A glutamine on one helix of the target, a STAS-like domain-containing protein from Neisseriales, lies against the CDR3 loop of a 121-residue nanobody. All structures and changes in binding described here are predicted, not measured.

Target: MKMISIAKDFTDTPAGRFGDYSGSKFRDSLLIPALQDNDTVTVDLSDVIGFGSSFLEEAFGGLIRGGFTEDELKKSLKITGGLSVYTSRIWQYISDAERRRRA

Starting nanobody: QVQLQESGGGLVQAGGSLRLSCAASGRTLSKYSFGWFRQAPGTEREFVAAIRWETLVTYYADSVKGRFTISIDKAKNTVYLQMNSLKPEDTAVYYCAANGGFKFRRRMKYWGQGTQVTVSS

Numbering is sequential along each chain, not by an antibody scheme. The glutamine is target Gln36, followed by Asp37, Asn38 and Asp39. CDR2 meets a neighbouring patch comprising target Gly66, Gly67, Glu72 and Arg101. Each mutant is made from, and compared with, the incumbent, the best design so far.

## Mutant 1

According to the model, Phe102→Lys with Lys103→Tyr decreases binding. Binder Phe102 rests on target Gly67 and Phe68, while Lys103 hydrogen-bonds to the target backbone at Leu35 and Asn38. The mutant has no reliable placement, and either change could be responsible.

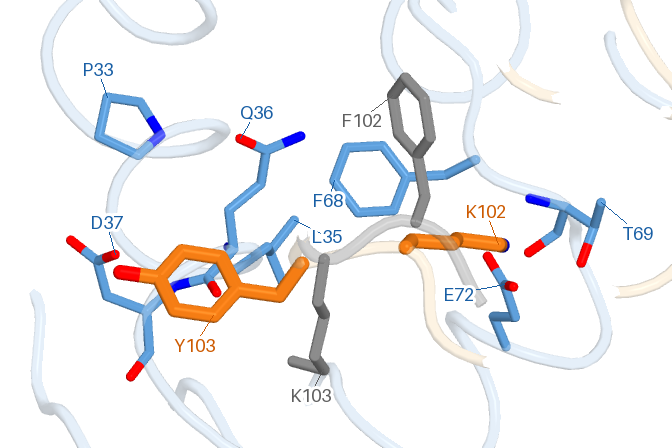
Phe102→Lys and Lys103→Tyr overlaid on the earlier pose near target Leu35, Gln36 and Phe68, with old side chains gray, new ones orange and target residues blue. Dashes in these pictures mark polar contacts in a single prediction; the discussion ignores those that don't recur across predictions.

## Mutant 2

Glu54→Ser with Lys103→Val is a predicted regression. Serine cannot keep the binder's salt bridge to target Arg101, and valine's side chain cannot donate lysine's hydrogen bonds. No dependable pose emerges to distinguish these losses.

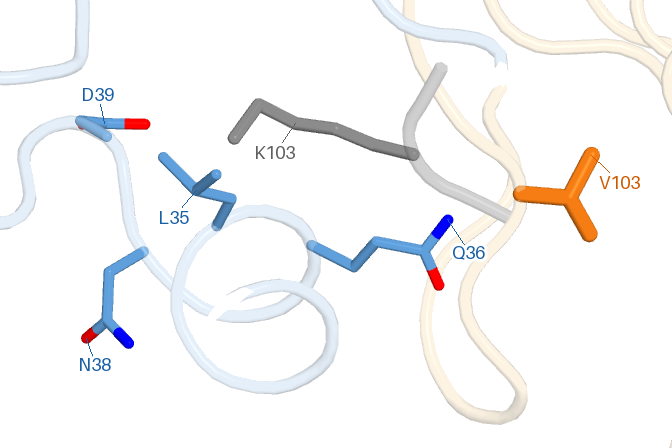
Lys103→Val overlaid on the earlier pose, beside target Leu35, Gln36, Asn38 and Asp39.

## Mutant 3

Thr55→Tyr with Lys103→Arg outperforms the incumbent in the model and replaces it. Where threonine only lies against target Arg101, tyrosine also hydrogen-bonds to it and reaches Thr69. Arginine, with more hydrogen-bond donors than lysine, keeps the backbone bonds to target Leu35 and Asn38, adds one to Asp39 and touches Gln36. Both may help, and the gain comes despite binder Glu54 losing its salt bridge.

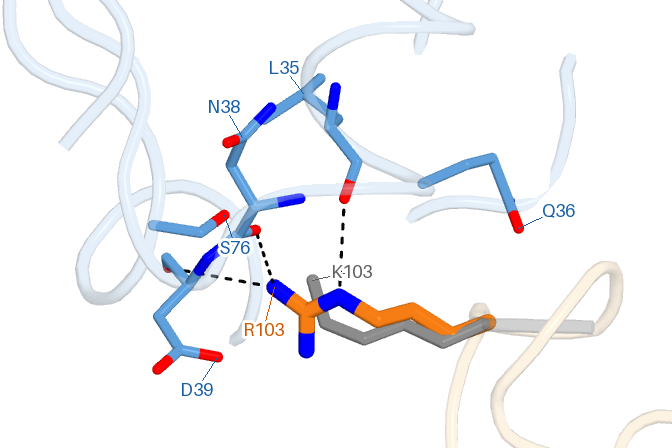
Lys103→Arg beside target Leu35, Gln36, Asn38 and Asp39.

## Mutant 4

Tyr55→Ser with Arg103→Met probably brings a large loss in affinity. Serine is much shorter than the tyrosine that meets target Arg101, and methionine lacks arginine's donors for the target backbone. Either could explain why the complex is no longer modelled with confidence.

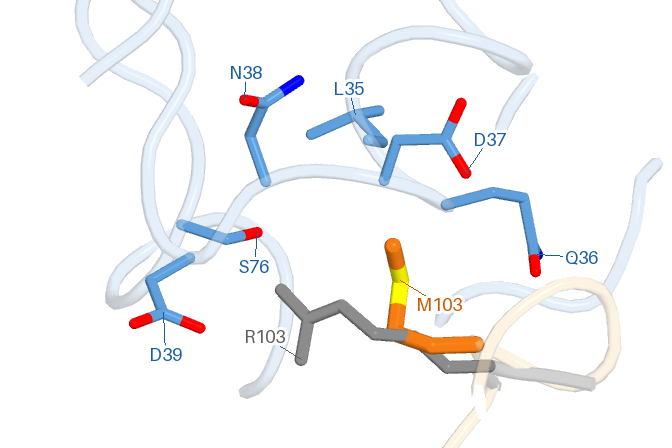
Arg103→Met overlaid on the earlier pose, near target Leu35, Asn38 and Asp39.

## Mutant 5

In the model, Arg52→Thr with Phe102→Tyr sharply decreases binding. Binder Arg52 forms a salt bridge with target Glu72 and a hydrogen bond to the Gly67 backbone, a pairing unlikely for short, neutral threonine. Tyrosine adds a hydroxyl to the ring that meets target Leu35, Phe68 and Glu72. The pose is uncertain and the effects cannot be separated.

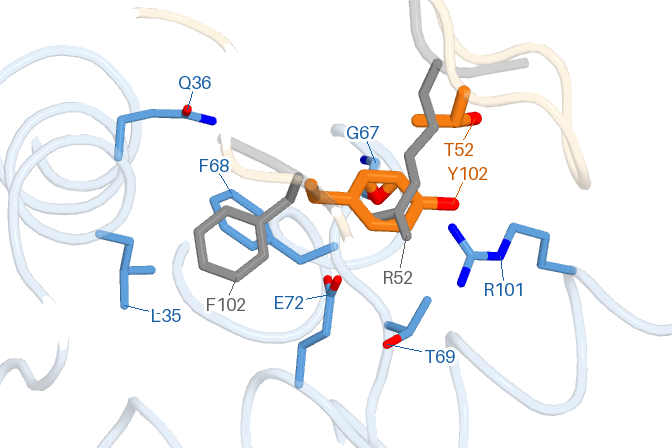
Arg52→Thr and Phe102→Tyr near target Gly67, Phe68 and Glu72.

## Mutant 6

Tyr55→Pro is a large predicted regression, with no trustworthy pose. Proline offers neither the aromatic face nor the hydroxyl that tyrosine can present to target Thr69 and Arg101, and it may also distort CDR2.

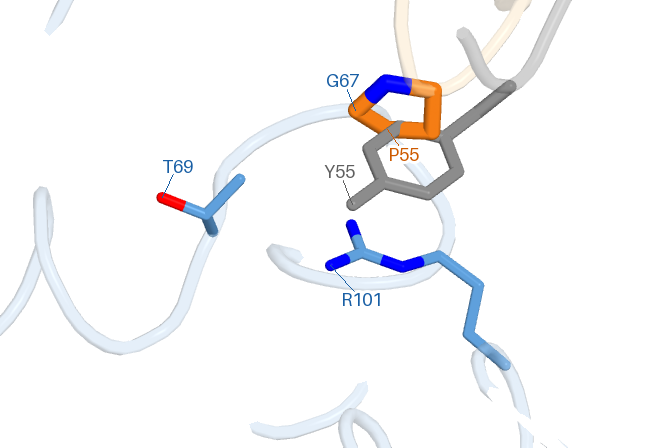
Tyr55→Pro near target Gly67, Thr69 and Arg101.

## Mutant 7

Gly101→Asn underperforms the incumbent in the prediction. Both residues merely graze target Glu72. Binder Tyr55 loses its contact with target Thr69 and its hydrogen bond to Arg101, but that need not be the cause; CDR3 may simply need glycine's flexibility here.

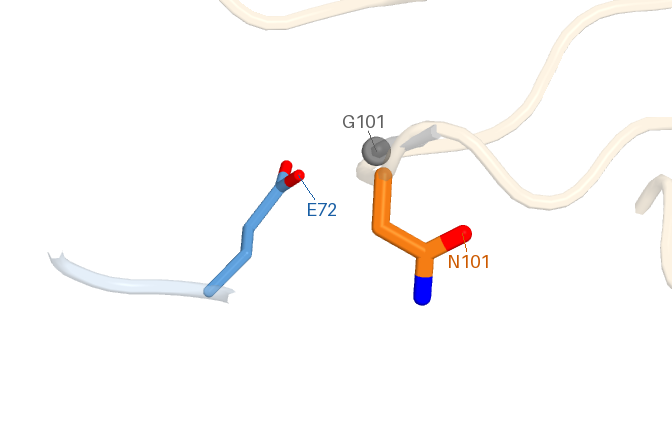
Gly101→Asn beside target Glu72.

## Mutant 8

Phe34→Met probably gains affinity and is carried forward. Neither residue at this CDR1 position makes lasting contact with the target, and binder Tyr55 loses the same contacts as in the previous mutant. The interface does not explain the gain, which might arise from packing within the nanobody.

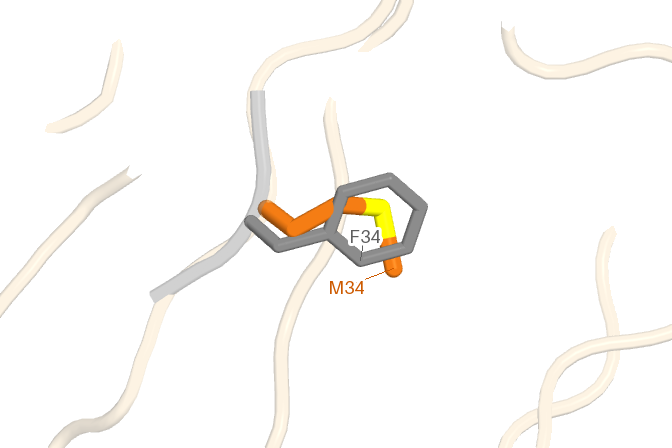
Phe34→Met, with no target residue close enough to draw.

## Mutant 9

Lys31→Thr with Phe102→Met increases modelled binding, giving a new incumbent. Threonine brushes target Glu72, where lysine has no regular contact. Phenylalanine spreads across target Leu35, Phe68, Glu72 and Ser76, whereas flexible methionine settles on Gly67 and Phe68. Binder Tyr55 now touches Gly67 and Thr69 and regains its bond to Arg101, although Arg103 and Phe104 lose hydrogen bonds. The nanobody may sit better on the Gly67 loop, but neither change can be credited alone.

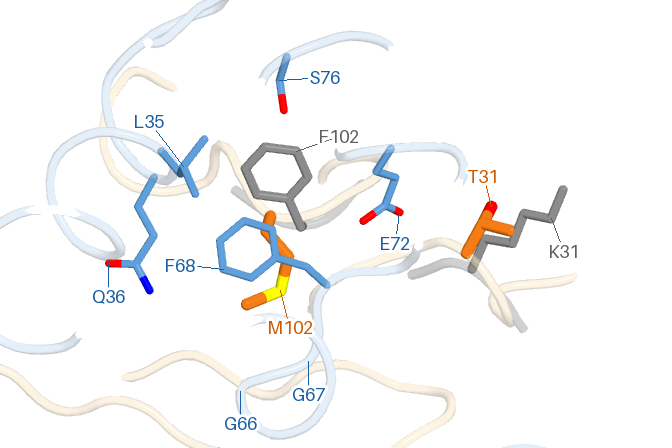
Lys31→Thr and Phe102→Met near target Gly67, Phe68 and Glu72.

## Mutant 10

Arg106→Phe is computed to be a large step backward. In the incumbent, this arginine lies against target Asp37 and forms a salt bridge with Asp39. An uncharged ring presumably suits these acidic residues poorly, and the mutant finds no convincing pose.

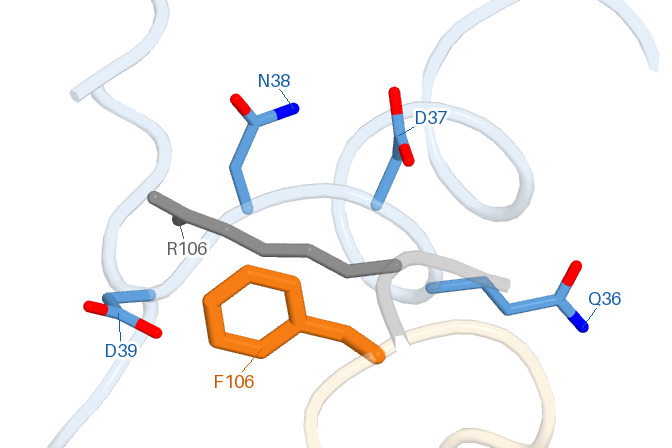
Arg106→Phe overlaid on the earlier pose, near target Asp37 and Asp39.

## Mutant 11

Thr58→Ala outperforms the incumbent in the model and is retained. Neither side chain at this CDR2 position consistently touches the target, so the contacts offer no explanation.

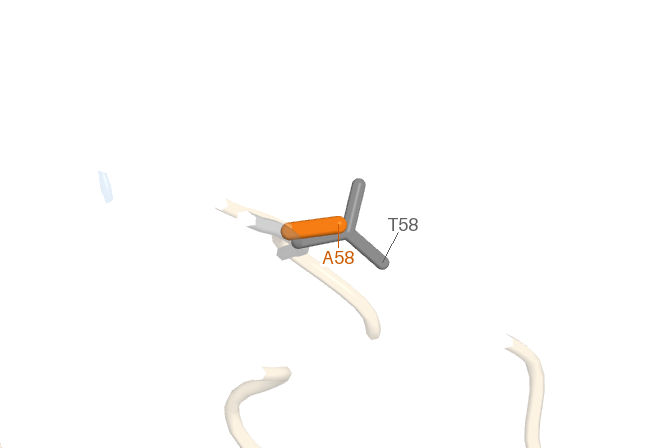
Thr58→Ala, with no target residue within drawing range.

## Mutant 12

Tyr55→Gln probably costs a great deal of affinity and leaves the pose unresolved. Glutamine can form hydrogen bonds but lacks the ring that covers target Gly67 and Arg101, suggesting that polarity alone is insufficient here.

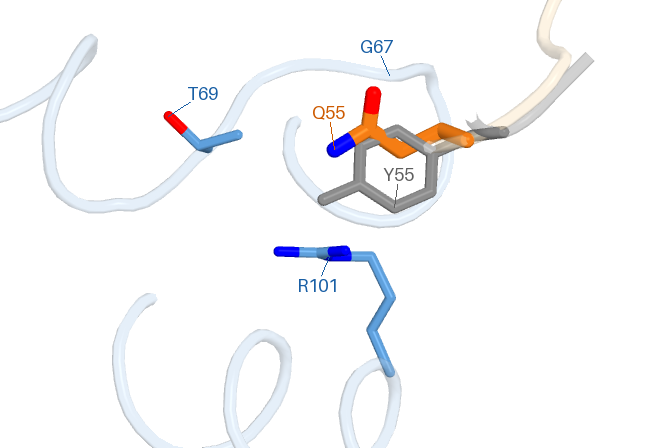
Tyr55→Gln near target Gly67, Thr69 and Arg101.

## Mutant 13

According to the model, Ser33→Thr with Gly100→Glu greatly decreases binding. Neither position steadily contacts the target before or after. Elsewhere, binder Tyr55 leaves target Gly67, Tyr59 leaves Ile32, and Arg105 loses a backbone hydrogen bond with Gln36, hinting at shifted loops.

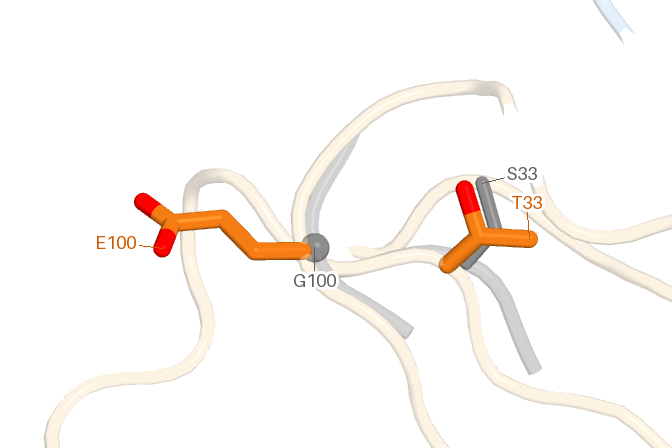
Ser33→Thr and Gly100→Glu, with no target residue near enough to show.

## Mutant 14

Gly100→Glu with Arg107→Gly is a predicted improvement and becomes the incumbent. Both CDR3 positions remain without steady target contacts, though binder Tyr59 gains one with target Gln36. Glu100 is evidently tolerated in this setting, so the previous loss may stem from Ser33→Thr or from that combination. The source of the gain is unclear.

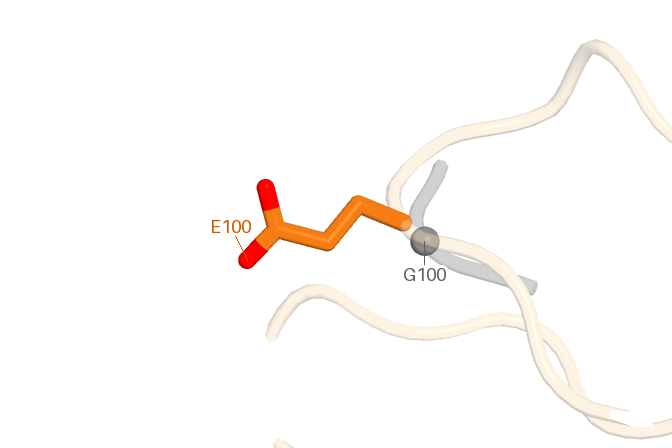
Gly100→Glu, with no target residue close enough to appear.

## Mutant 15

Arg52→Ile with Tyr55→Val falls far below the incumbent in the prediction. Isoleucine touches target Gly67 but forfeits the hydrogen bond there and the salt bridge to Glu72. Valine only skims Gly67 and Arg101, which tyrosine covers, and binder Val57 loses its hold on target Gly66 and Gly67. A restored salt bridge from binder Glu54 to target Arg101 apparently cannot compensate.

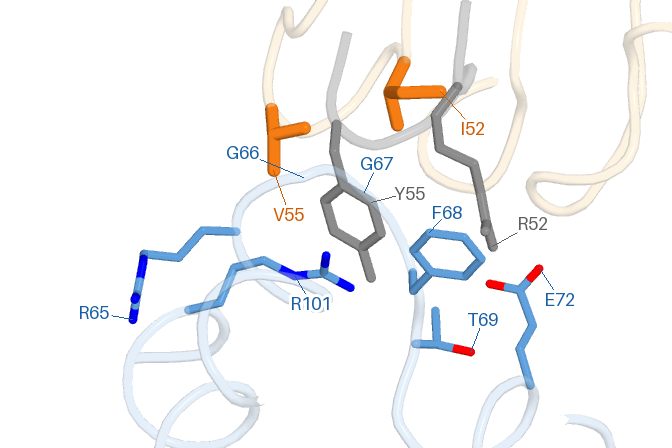
Arg52→Ile and Tyr55→Val near target Gly66, Gly67, Glu72 and Arg101.

## Mutant 16

Arg52→Leu with Phe104→Gln probably weakens affinity severely, and no reliable pose is found. Leucine cannot pair with target Glu72, and glutamine removes the ring lying on Gln36. Every replacement of binder Arg52 has fared badly, though none is tested alone.

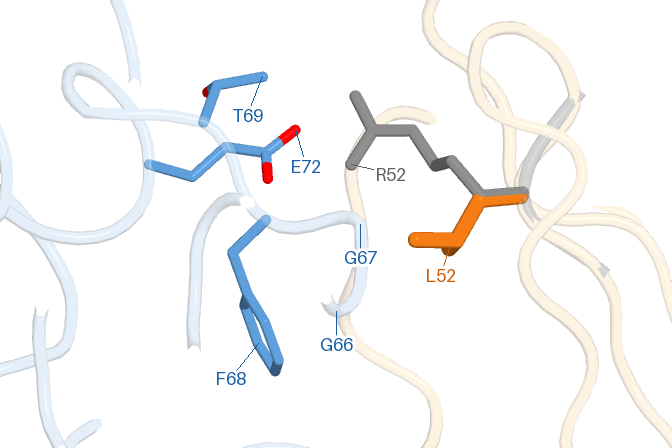
Arg52→Leu overlaid on the earlier pose, near target Gly67 and Glu72.

## Mutant 17

Tyr55→Trp with Phe104→Trp greatly decreases modelled binding. Trp55 touches target Gly67, Thr69 and Arg101 but lacks tyrosine's hydrogen bond to Arg101. Trp104 preserves both the packing and the backbone bond with target Gln36, while binder Tyr59 loses contact with that residue. With so much retained, the size of the loss is poorly explained; the larger rings may crowd the site.

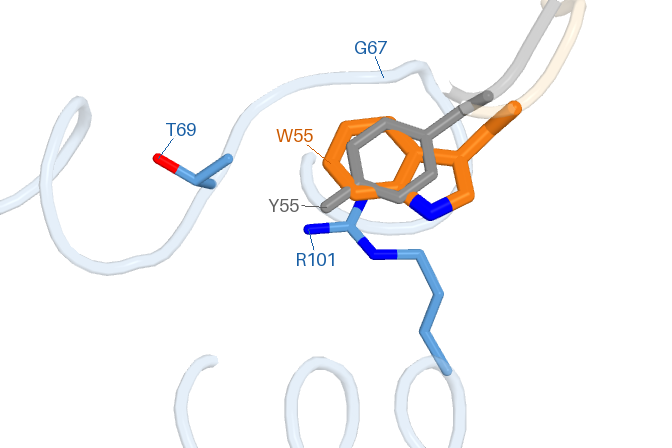
Tyr55→Trp beside target Gly67, Thr69 and Arg101.

## What the target wants

The best design is mutant 14, which has a confidently modelled interface and is predicted to bind far better than the start. It carries Lys31→Thr, Phe34→Met, Thr55→Tyr, Thr58→Ala, Gly100→Glu, Phe102→Met, Lys103→Arg and Arg107→Gly.

Final nanobody: QVQLQESGGGLVQAGGSLRLSCAASGRTLSTYSMGWFRQAPGTEREFVAAIRWEYLVAYYADSVKGRFTISIDKAKNTVYLQMNSLKPEDTAVYYCAANEGMRFRRGMKYWGQGTQVTVSS

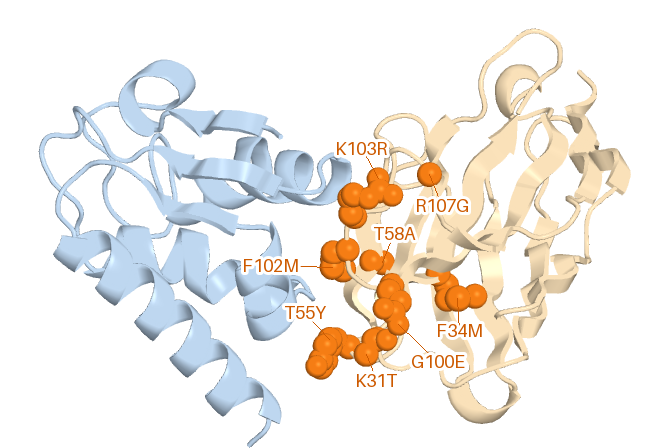
The final complex, with the target pale blue, the binder pale orange and side chains that differ from the start as orange spheres.

In CDR2, the predictions favor a long, positive Arg52 for target Glu72 and the Gly67 backbone, and Tyr55 to cover Gly67 and Arg101 while hydrogen-bonding to the latter. Binder Val57 lies on target Gly66 and Gly67, and Tyr59 bonds to the Gly66 backbone while touching Ile32 and Gln36; neither position is varied.

In CDR3, they favor a hydrophobic Met102 against target Gly67 and Phe68, Phe104 and Arg105 holding Gln36 through packing and backbone hydrogen bonds, and positive side chains for the acidic stretch. There, binder Arg103 forms a salt bridge with target Asp39, and Arg106 bonds to the Asp37 backbone.

The clearest changes to avoid, each tested alone, are proline or glutamine at binder position 55, asparagine at 101 and phenylalanine at 106. Paired changes also argue against neutral residues at 52 and 103 and against enlarging the rings at 55 and 104 together. Positions away from the interface, such as 34 and 58, can still improve predicted binding.